Researcher: The target is a DUF4440 domain-containing protein from Chromobacterium: MTPSFLATGNLLPLLQQMEQTLHQPAARADAALLEHWLDDDFREIGRSGRQYDKAAIIAALLRENPDASAATHSSDYRLTLLAEDIALLTYRSAHAQADGALSGHALRSSIWKRVNGAWRLAFHQGTPACAAPTNF

The starting design is a 67-residue minibinder: SLAREFYRELRKDLLFAKAVISMMIAQEKGLSQGEERRLKRKITAMTDEEFLRLLRRQQRAAERAEQ

A model of the two together, with the target as the first chain:
């Protein structure tokens, strides 16, 4: 049985909203927000296997074409509390094309941790995947 | 309630809360990218007092929707 704070907390909507905010071009272009958002020891493994630290991912996001990130679609969010202040958030992502078709499917994992009452993204990994099943 | 817990957590980090609330309002109202950028600038510029009043209004609306 998980600790009682897991039973009373509906952290999934909060962490999902925070993760989805990072998908938006306005957030990805905001250096001050990104510095605040990411843990100082943040690490990411991209879909290609390339590894990033905090400075590298921020530099990459600030150079990103905002039109490319505007089409991010995500679904199937699941939260697992690993400890009182450590959450694993998993979900599926894809890129919505101009005609609405989804491509570039990936399974995503994020580790969020709470430090001094504030949530920080500590880890992110994307893994290429097939399109989601059509039912259930 | 779910809304009460959500807004309690947002109040713990107002920089995050401003970004999240801007996105939520933009989605609710179907704002264009340009309108969303203007909204984000407006909300980011709020004092803590102004923004906390906005949060209370958003929370009350969310609690009513739960009923």
């Amino acid at each position: 049985m998980t600790p009682s704070f897991l039973a009373t907390g509906n952290l999934l909507p909060l962490l999902q909203q925070m993760e989805q905010t990072l998908h938006q071009p306005a957030a990805r272009a905001d250096a001050a927000l990104l510095e605040h958002w990411l843990d100082d020891d943040f690490r990411e493994i991209g879909r290609s296997g390339r590894q990033y630290d905090k400075a590298a991912i921020i530099a990459a996001l600030l150079r990103e074409n905002p039109d490319a990130s505007a089409a991010t679609h995500s679904s199937d969010y699941r939260l697992t509390l690993l400890a009182e202040d450590i959450a694993l958030l998993t979900y599926r992502s894809a890129h919505a094309q101009a005609d609405g078709a989804l491509s570039g499917h990936a399974l995503r994992s994020s580790i969020w941790k709470r430090v001094n009452g504030a949530w920080r993204l500590a880890f992110h990994q994307g893994t290429p995947a097939c399109a989601a099943p059509t039912n259930f | 309630s779910l809304a009460r817990e959500f807004y309690r957590e947002l109040r713990k980090d107002l920089l995050f809360a401003k970004a999240v609330i801007s996105m939520m309002i933009a989605q609710e109202k179907g704002l264009s990218q340009g309108e969303e950028r203007r909204l984000k600038r407006k909300i980011t510029a709020m004092t803590d007092e102004e923004f906390l009043r906005l949060l209370r209004r958003q929370q009350r609306a969310a609690e009513r929707a739960e009923q």

How does it sit?

Modeller: All structures and binding changes here are computed, and none is confirmed by measurement. The binder's first helix lays F6 and E9 against target L14, and the following loop brings D13 to target H36 and R120. The second helix covers a largely hydrophobic patch including target M18, L33 and W37. From the third helix, K40 pairs with target D30. This design is our first reference.

Researcher: Does E9D in the binder favour binding or disfavour it?

Modeller: It strongly disfavours it in the prediction. E9 rests against target L14, whereas the mutant has no reliable bound arrangement. Aspartate keeps the charge but is a carbon shorter, so reach probably matters here.

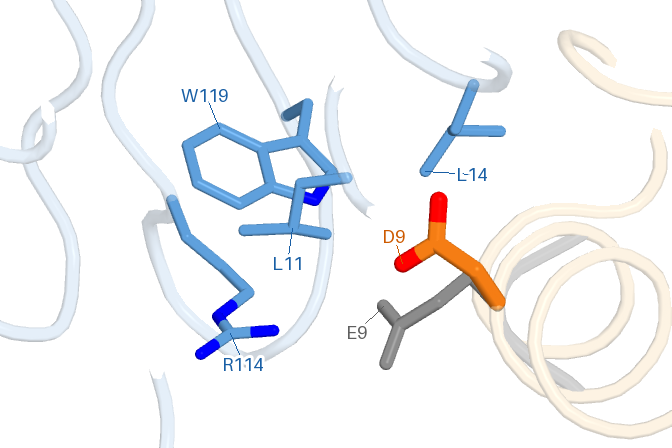
E9D laid onto the reference pose, with the old side chain gray, the new one orange and target L11, L14, R114 and W119 blue. Dashes in these pictures mark polar contacts in a single prediction; only those that persist from model to model count as bonds in the text.

Researcher: What does F6Y do to binding?

Modeller: It weakens predicted binding sharply. F6 nestles against target P13, L14 and Q17, but with tyrosine the binder cannot be placed with confidence. The added hydroxyl may be too bulky or too polar for this spot.

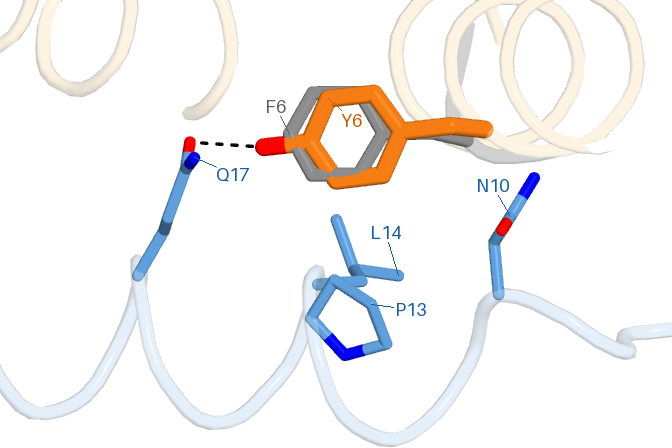
F6Y beside target N10, P13, L14 and Q17.

Researcher: Gain, loss or no change from K40H?

Modeller: A predicted gain, and this mutant becomes the reference. Histidine keeps the contact with target A26 and replaces the salt bridge to target D30 with a hydrogen bond. Elsewhere, binder L15 reaches target L33, and binder Q33 meets target P25 and the backbone of P66. A flat ring may seat better here than a flexible chain.

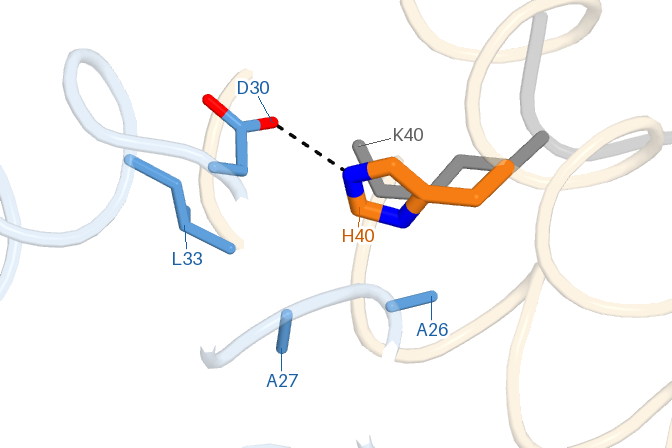
K40H beside target A26, A27, D30 and L33.

Researcher: Does M23N strengthen the binder's hold on the target?

Modeller: Yes, the modelled hold is stronger, so N23 is carried forward. In the second helix, methionine spans target Q17, Q20, T21 and Q24. Asparagine lies against only T21 and Q24, and binder R37 also leaves target A26. Despite those losses, a short polar side chain seems to suit this polar surface.

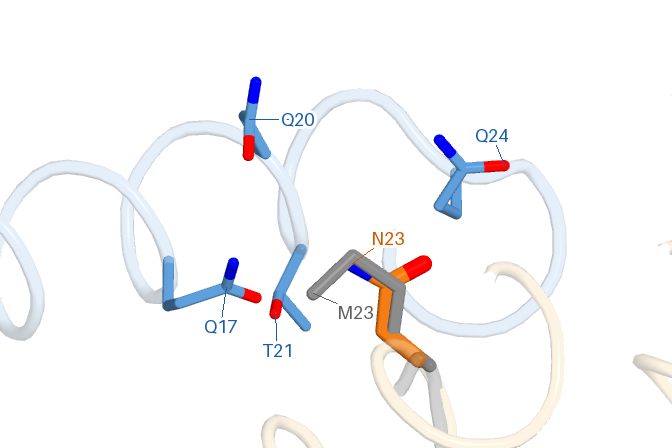
M23N beside target Q17, Q20, T21 and Q24.

Researcher: Is N23Q favourable or unfavourable?

Modeller: Unfavourable, as predicted binding falls, and N23 stays. Glutamine keeps target T21 and Q24 and adds a hydrogen bond to target Q17, while binder R37 regains target A26. These contacts don't explain the loss, though glutamine and methionine both trailing asparagine suggests a preference for shortness.

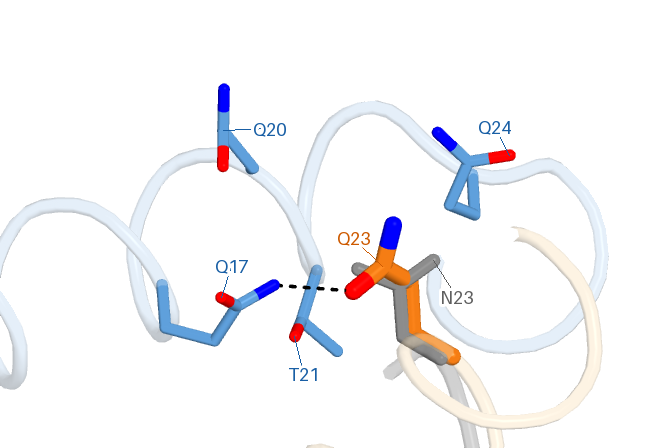
N23Q beside target Q17, Q20, T21 and Q24.

Researcher: What is the effect of Q58E?

Modeller: Nothing notable; computed binding holds steady and the reference stands. Neither side chain makes lasting contact with the target from the fourth helix, which probably explains the tolerance for a new charge. Binder Q33 does settle against target P66.

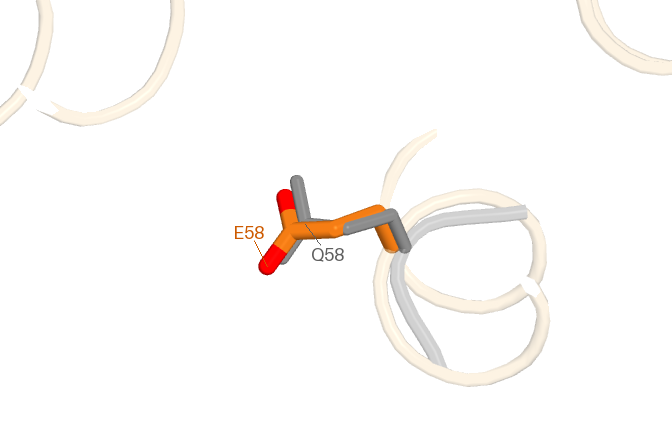
Q58E, with no target residue near enough to draw.

Researcher: Is H40L a gain, a loss or neither?

Modeller: A predicted loss, so H40 stays. Leucine still touches target A26 but gives up the hydrogen bond to target D30. New contacts from binder F16 to target R120 and binder A19 to target W37 don't compensate. A branched side chain may fit this site less well than a ring.

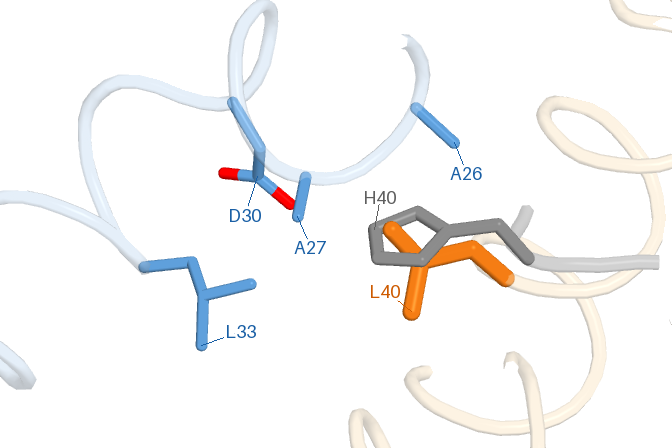
H40L beside target A26, A27, D30 and L33.

Researcher: Does F6H tighten the binder's grip?

Modeller: No, binding is predicted to weaken. Histidine keeps target L14 and hydrogen-bonds to Q17 but loses P13, and binder M24 parts from target Q17. With tyrosine also doing worse, the position appears to want a plain nonpolar ring, and F6 stays.

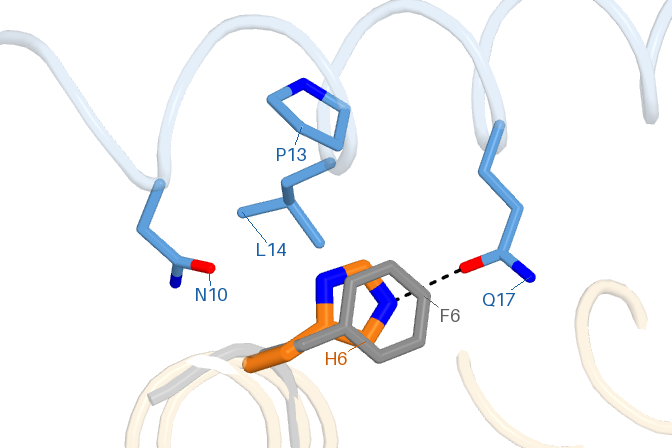
F6H beside target N10, P13, L14 and Q17.

Researcher: Does D13I help binding or hinder it?

Modeller: It hinders it greatly in the prediction, leaving no dependable pose. The loop aspartate hydrogen-bonds to target H36, touches A118 and forms a salt bridge with R120. Isoleucine can supply neither polar interaction, so the edit probably removes an anchor.

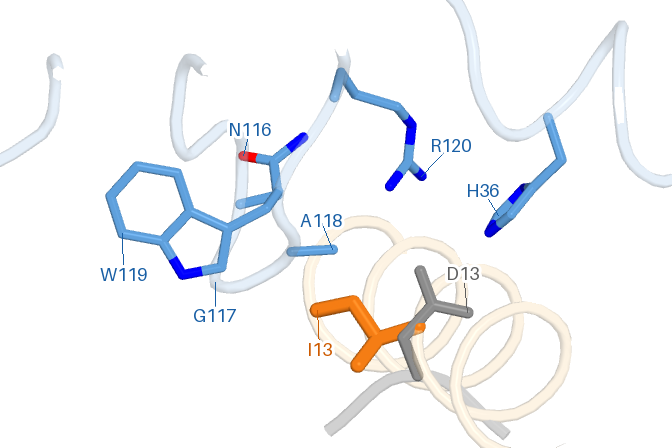
D13I laid onto the reference pose, near target H36, A118 and R120.

Researcher: What happens to binding with A19E?

Modeller: Predicted binding becomes far weaker, and the binder's placement is uncertain. A19, in the second helix, sets its methyl group against target L33. Glutamate likely crowds that hydrophobic contact with a charge that is costly to bury. Alanine stays.

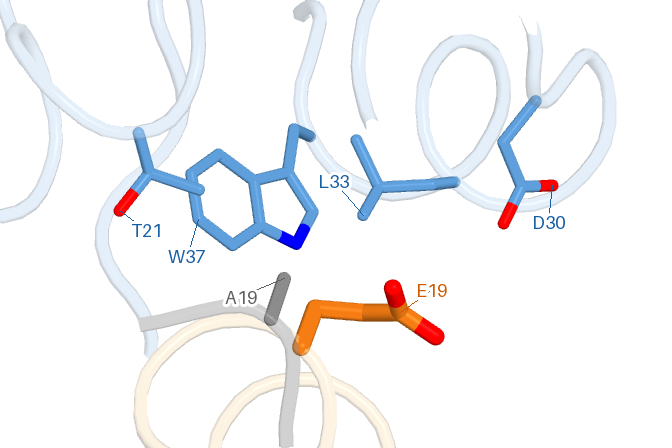
A19E beside target T21, D30, L33 and W37.

Researcher: Gain, loss or no change from L2R?

Modeller: No change in the prediction, so L2 stays. At the start of the first helix, either residue leans on target N10, and the mutant adds a contact between binder A19 and target W37. This position is probably exposed enough to accept either a hydrophobic or a charged side chain.

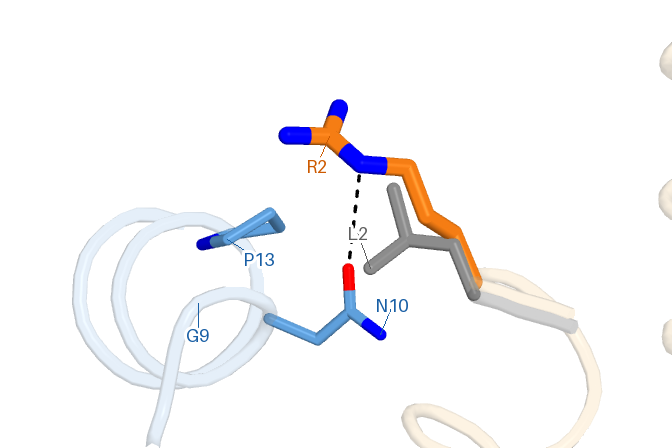
L2R beside target G9, N10 and P13.

Researcher: Does L15K make the binder hold more strongly?

Modeller: No, modelled binding stays roughly where it was, and the edit is not kept. Lysine lies against target H36 as leucine does, perhaps using its hydrocarbon stem while its charge stays in water. Binder R37 loses a salt bridge to target D67 at no evident cost.

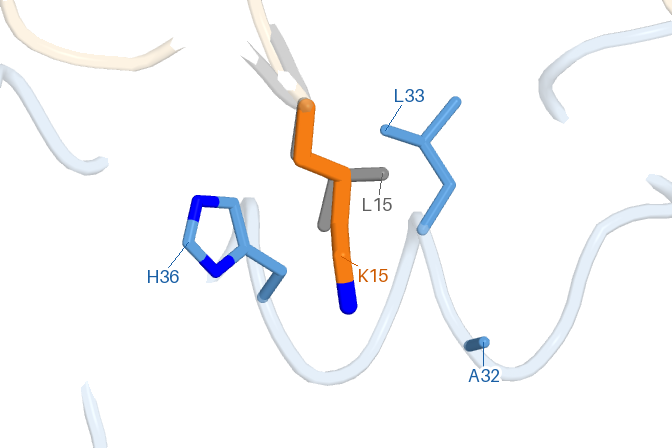
L15K beside target A32, L33 and H36.

Researcher: Does Q33F favour binding or disfavour it?

Modeller: Neither, the prediction suggests, so Q33 remains. In the third helix, glutamine hydrogen-bonds to the backbone of target P66. Phenylalanine instead rests on target P25, P66 and D67, while binder R37 loses its salt bridge to D67. The new packing may just offset the lost polar contacts.

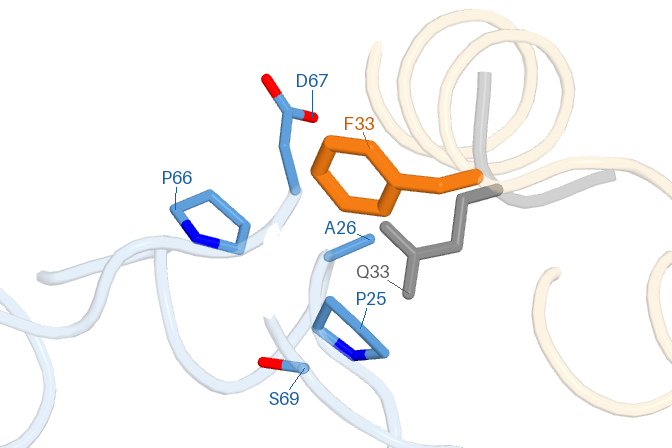
Q33F beside target P25, P66 and D67.

Researcher: What does F16V do to binding?

Modeller: It strengthens predicted binding greatly, and this mutant becomes the reference. Just before the edit, F16 in the second helix touches target M18, L33 and W37. Valine touches only W37, but binder V20 now reaches W37 too, and binder K12 meets target G117. My inference is that the bulky ring props the helix away, while a compact hydrophobic side chain lets its neighbours settle in.

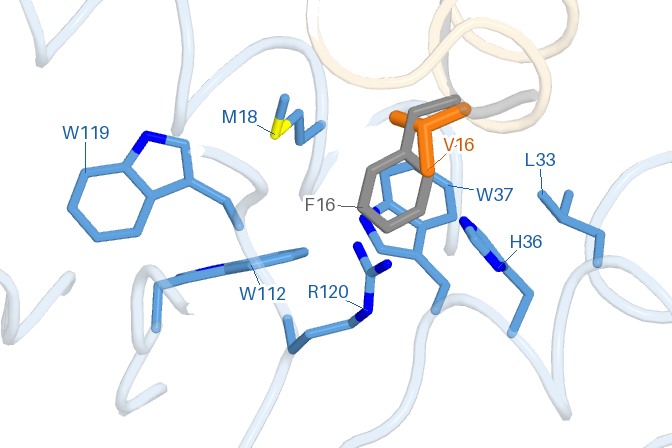
F16V beside target M18, L33, H36 and W37.

Researcher: Does Q27R bring a gain, a loss or no change?

Modeller: No change is predicted, and Q27 stays. Late in the second helix, glutamine only grazes target Q24, whereas arginine hydrogen-bonds to target Q20. Meanwhile target Q17 loses its contact with binder V20 and the hydrogen bond that binder N23 makes in this reference, so the effects may cancel.

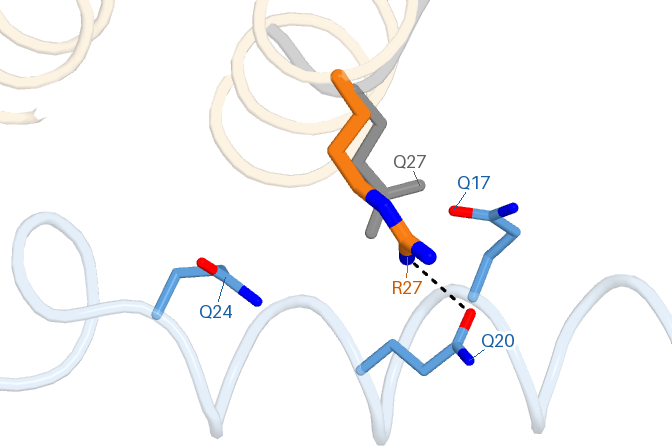
Q27R beside target Q17, Q20 and Q24.

Researcher: Does H40F strengthen the hold?

Modeller: No, computed binding is about level, so H40 remains. Phenylalanine gives up the hydrogen bond but spreads across target A26, A27, D30 and L33, while binder V20 and N23 lose their links to target Q17. The hydrogen bond looks replaceable, and a ring may be what separates these residues from lysine and leucine.

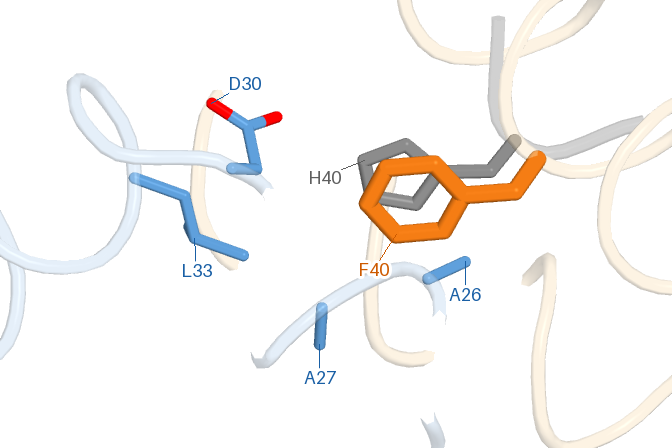
H40F beside target A26, A27, D30 and L33.

Researcher: Is L15I favourable or unfavourable?

Modeller: Neither, by the prediction, and the reference stands. Leucine contacts target L33 and H36, while isoleucine keeps only H36. Binder Q33 gains target P25, and binder K12 is no longer near the like charge of target R114, which may balance the lost contact.

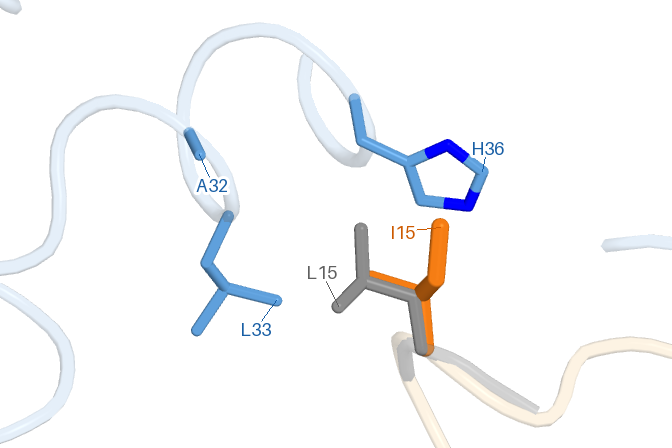
L15I beside target A32, L33 and H36.

Researcher: What does L15K do now that the reference carries V16?

Modeller: Nothing notable; predicted binding again holds steady, and L15 stays. Lysine keeps target H36 and drops L33, while binder Q33 picks up target P25. The start of the second helix seems tolerant with either neighbour.

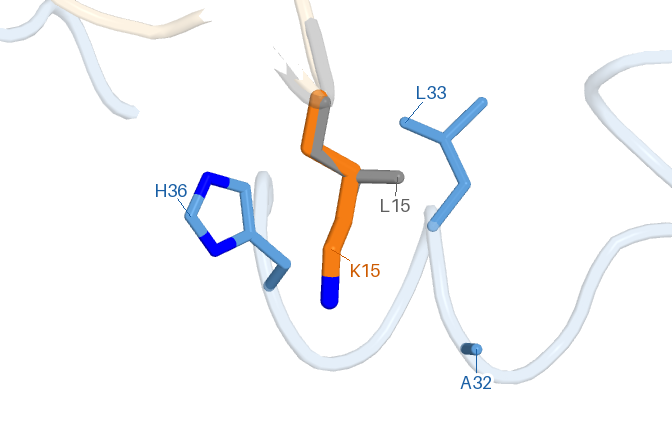
L15K near target A32, L33 and H36.

Researcher: Gain, loss or no change from V16P?

Modeller: No change in modelled binding, so V16 stays. Proline keeps valine's contact with target W37 and adds H36. It too is compact and nonpolar, and although it often disrupts helices, it is probably tolerated because it sits near this helix's beginning.

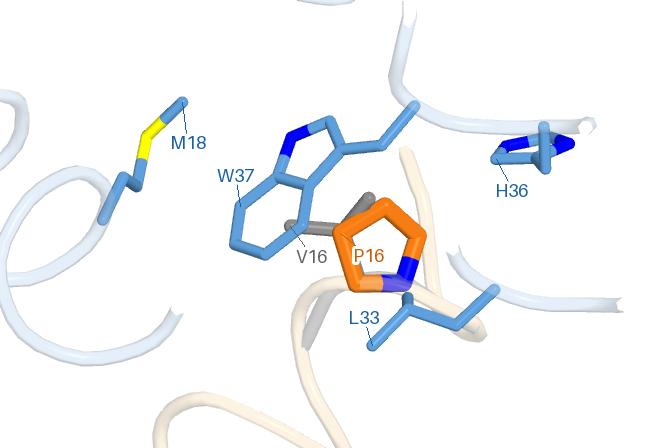
V16P beside target M18, L33, H36 and W37.

Researcher: Which design ranks highest overall?

Modeller: The one carrying K40H, M23N and F16V, predicted to bind far better than the start, with a confidently modelled interface: SLAREFYRELRKDLLVAKAVISNMIAQEKGLSQGEERRLHRKITAMTDEEFLRLLRRQQRAAERAEQ

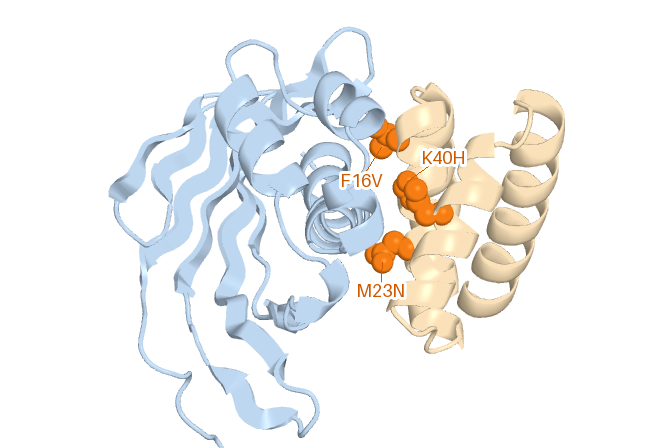
The final complex, with the target pale blue, the binder pale orange and side chains that differ from the start as orange spheres.

Researcher: What does this target want from a binder?

Modeller: The predictions favour phenylalanine at binder position 6 and glutamate at 9, both against target L14, and aspartate at 13 to engage target H36 and R120. Along the second helix they favour compact side chains: valine or proline at 16 against target W37, alanine at 19 against target L33, and asparagine at 23 among target Q17, T21 and Q24. At 40 they favour a ring, histidine or phenylalanine, beside target A26 and D30. Binder positions 2, 15, 27, 33 and 58 tolerate the edits tried.

To preserve predicted binding, avoid a polar ring at 6, a shorter acid at 9, a hydrophobic replacement at 13, a bulky ring at 16, glutamate at 19, longer side chains at 23, and lysine or leucine at 40. At 16 and 23 especially, the predictions favour a smaller side chain even when it touches less of the target.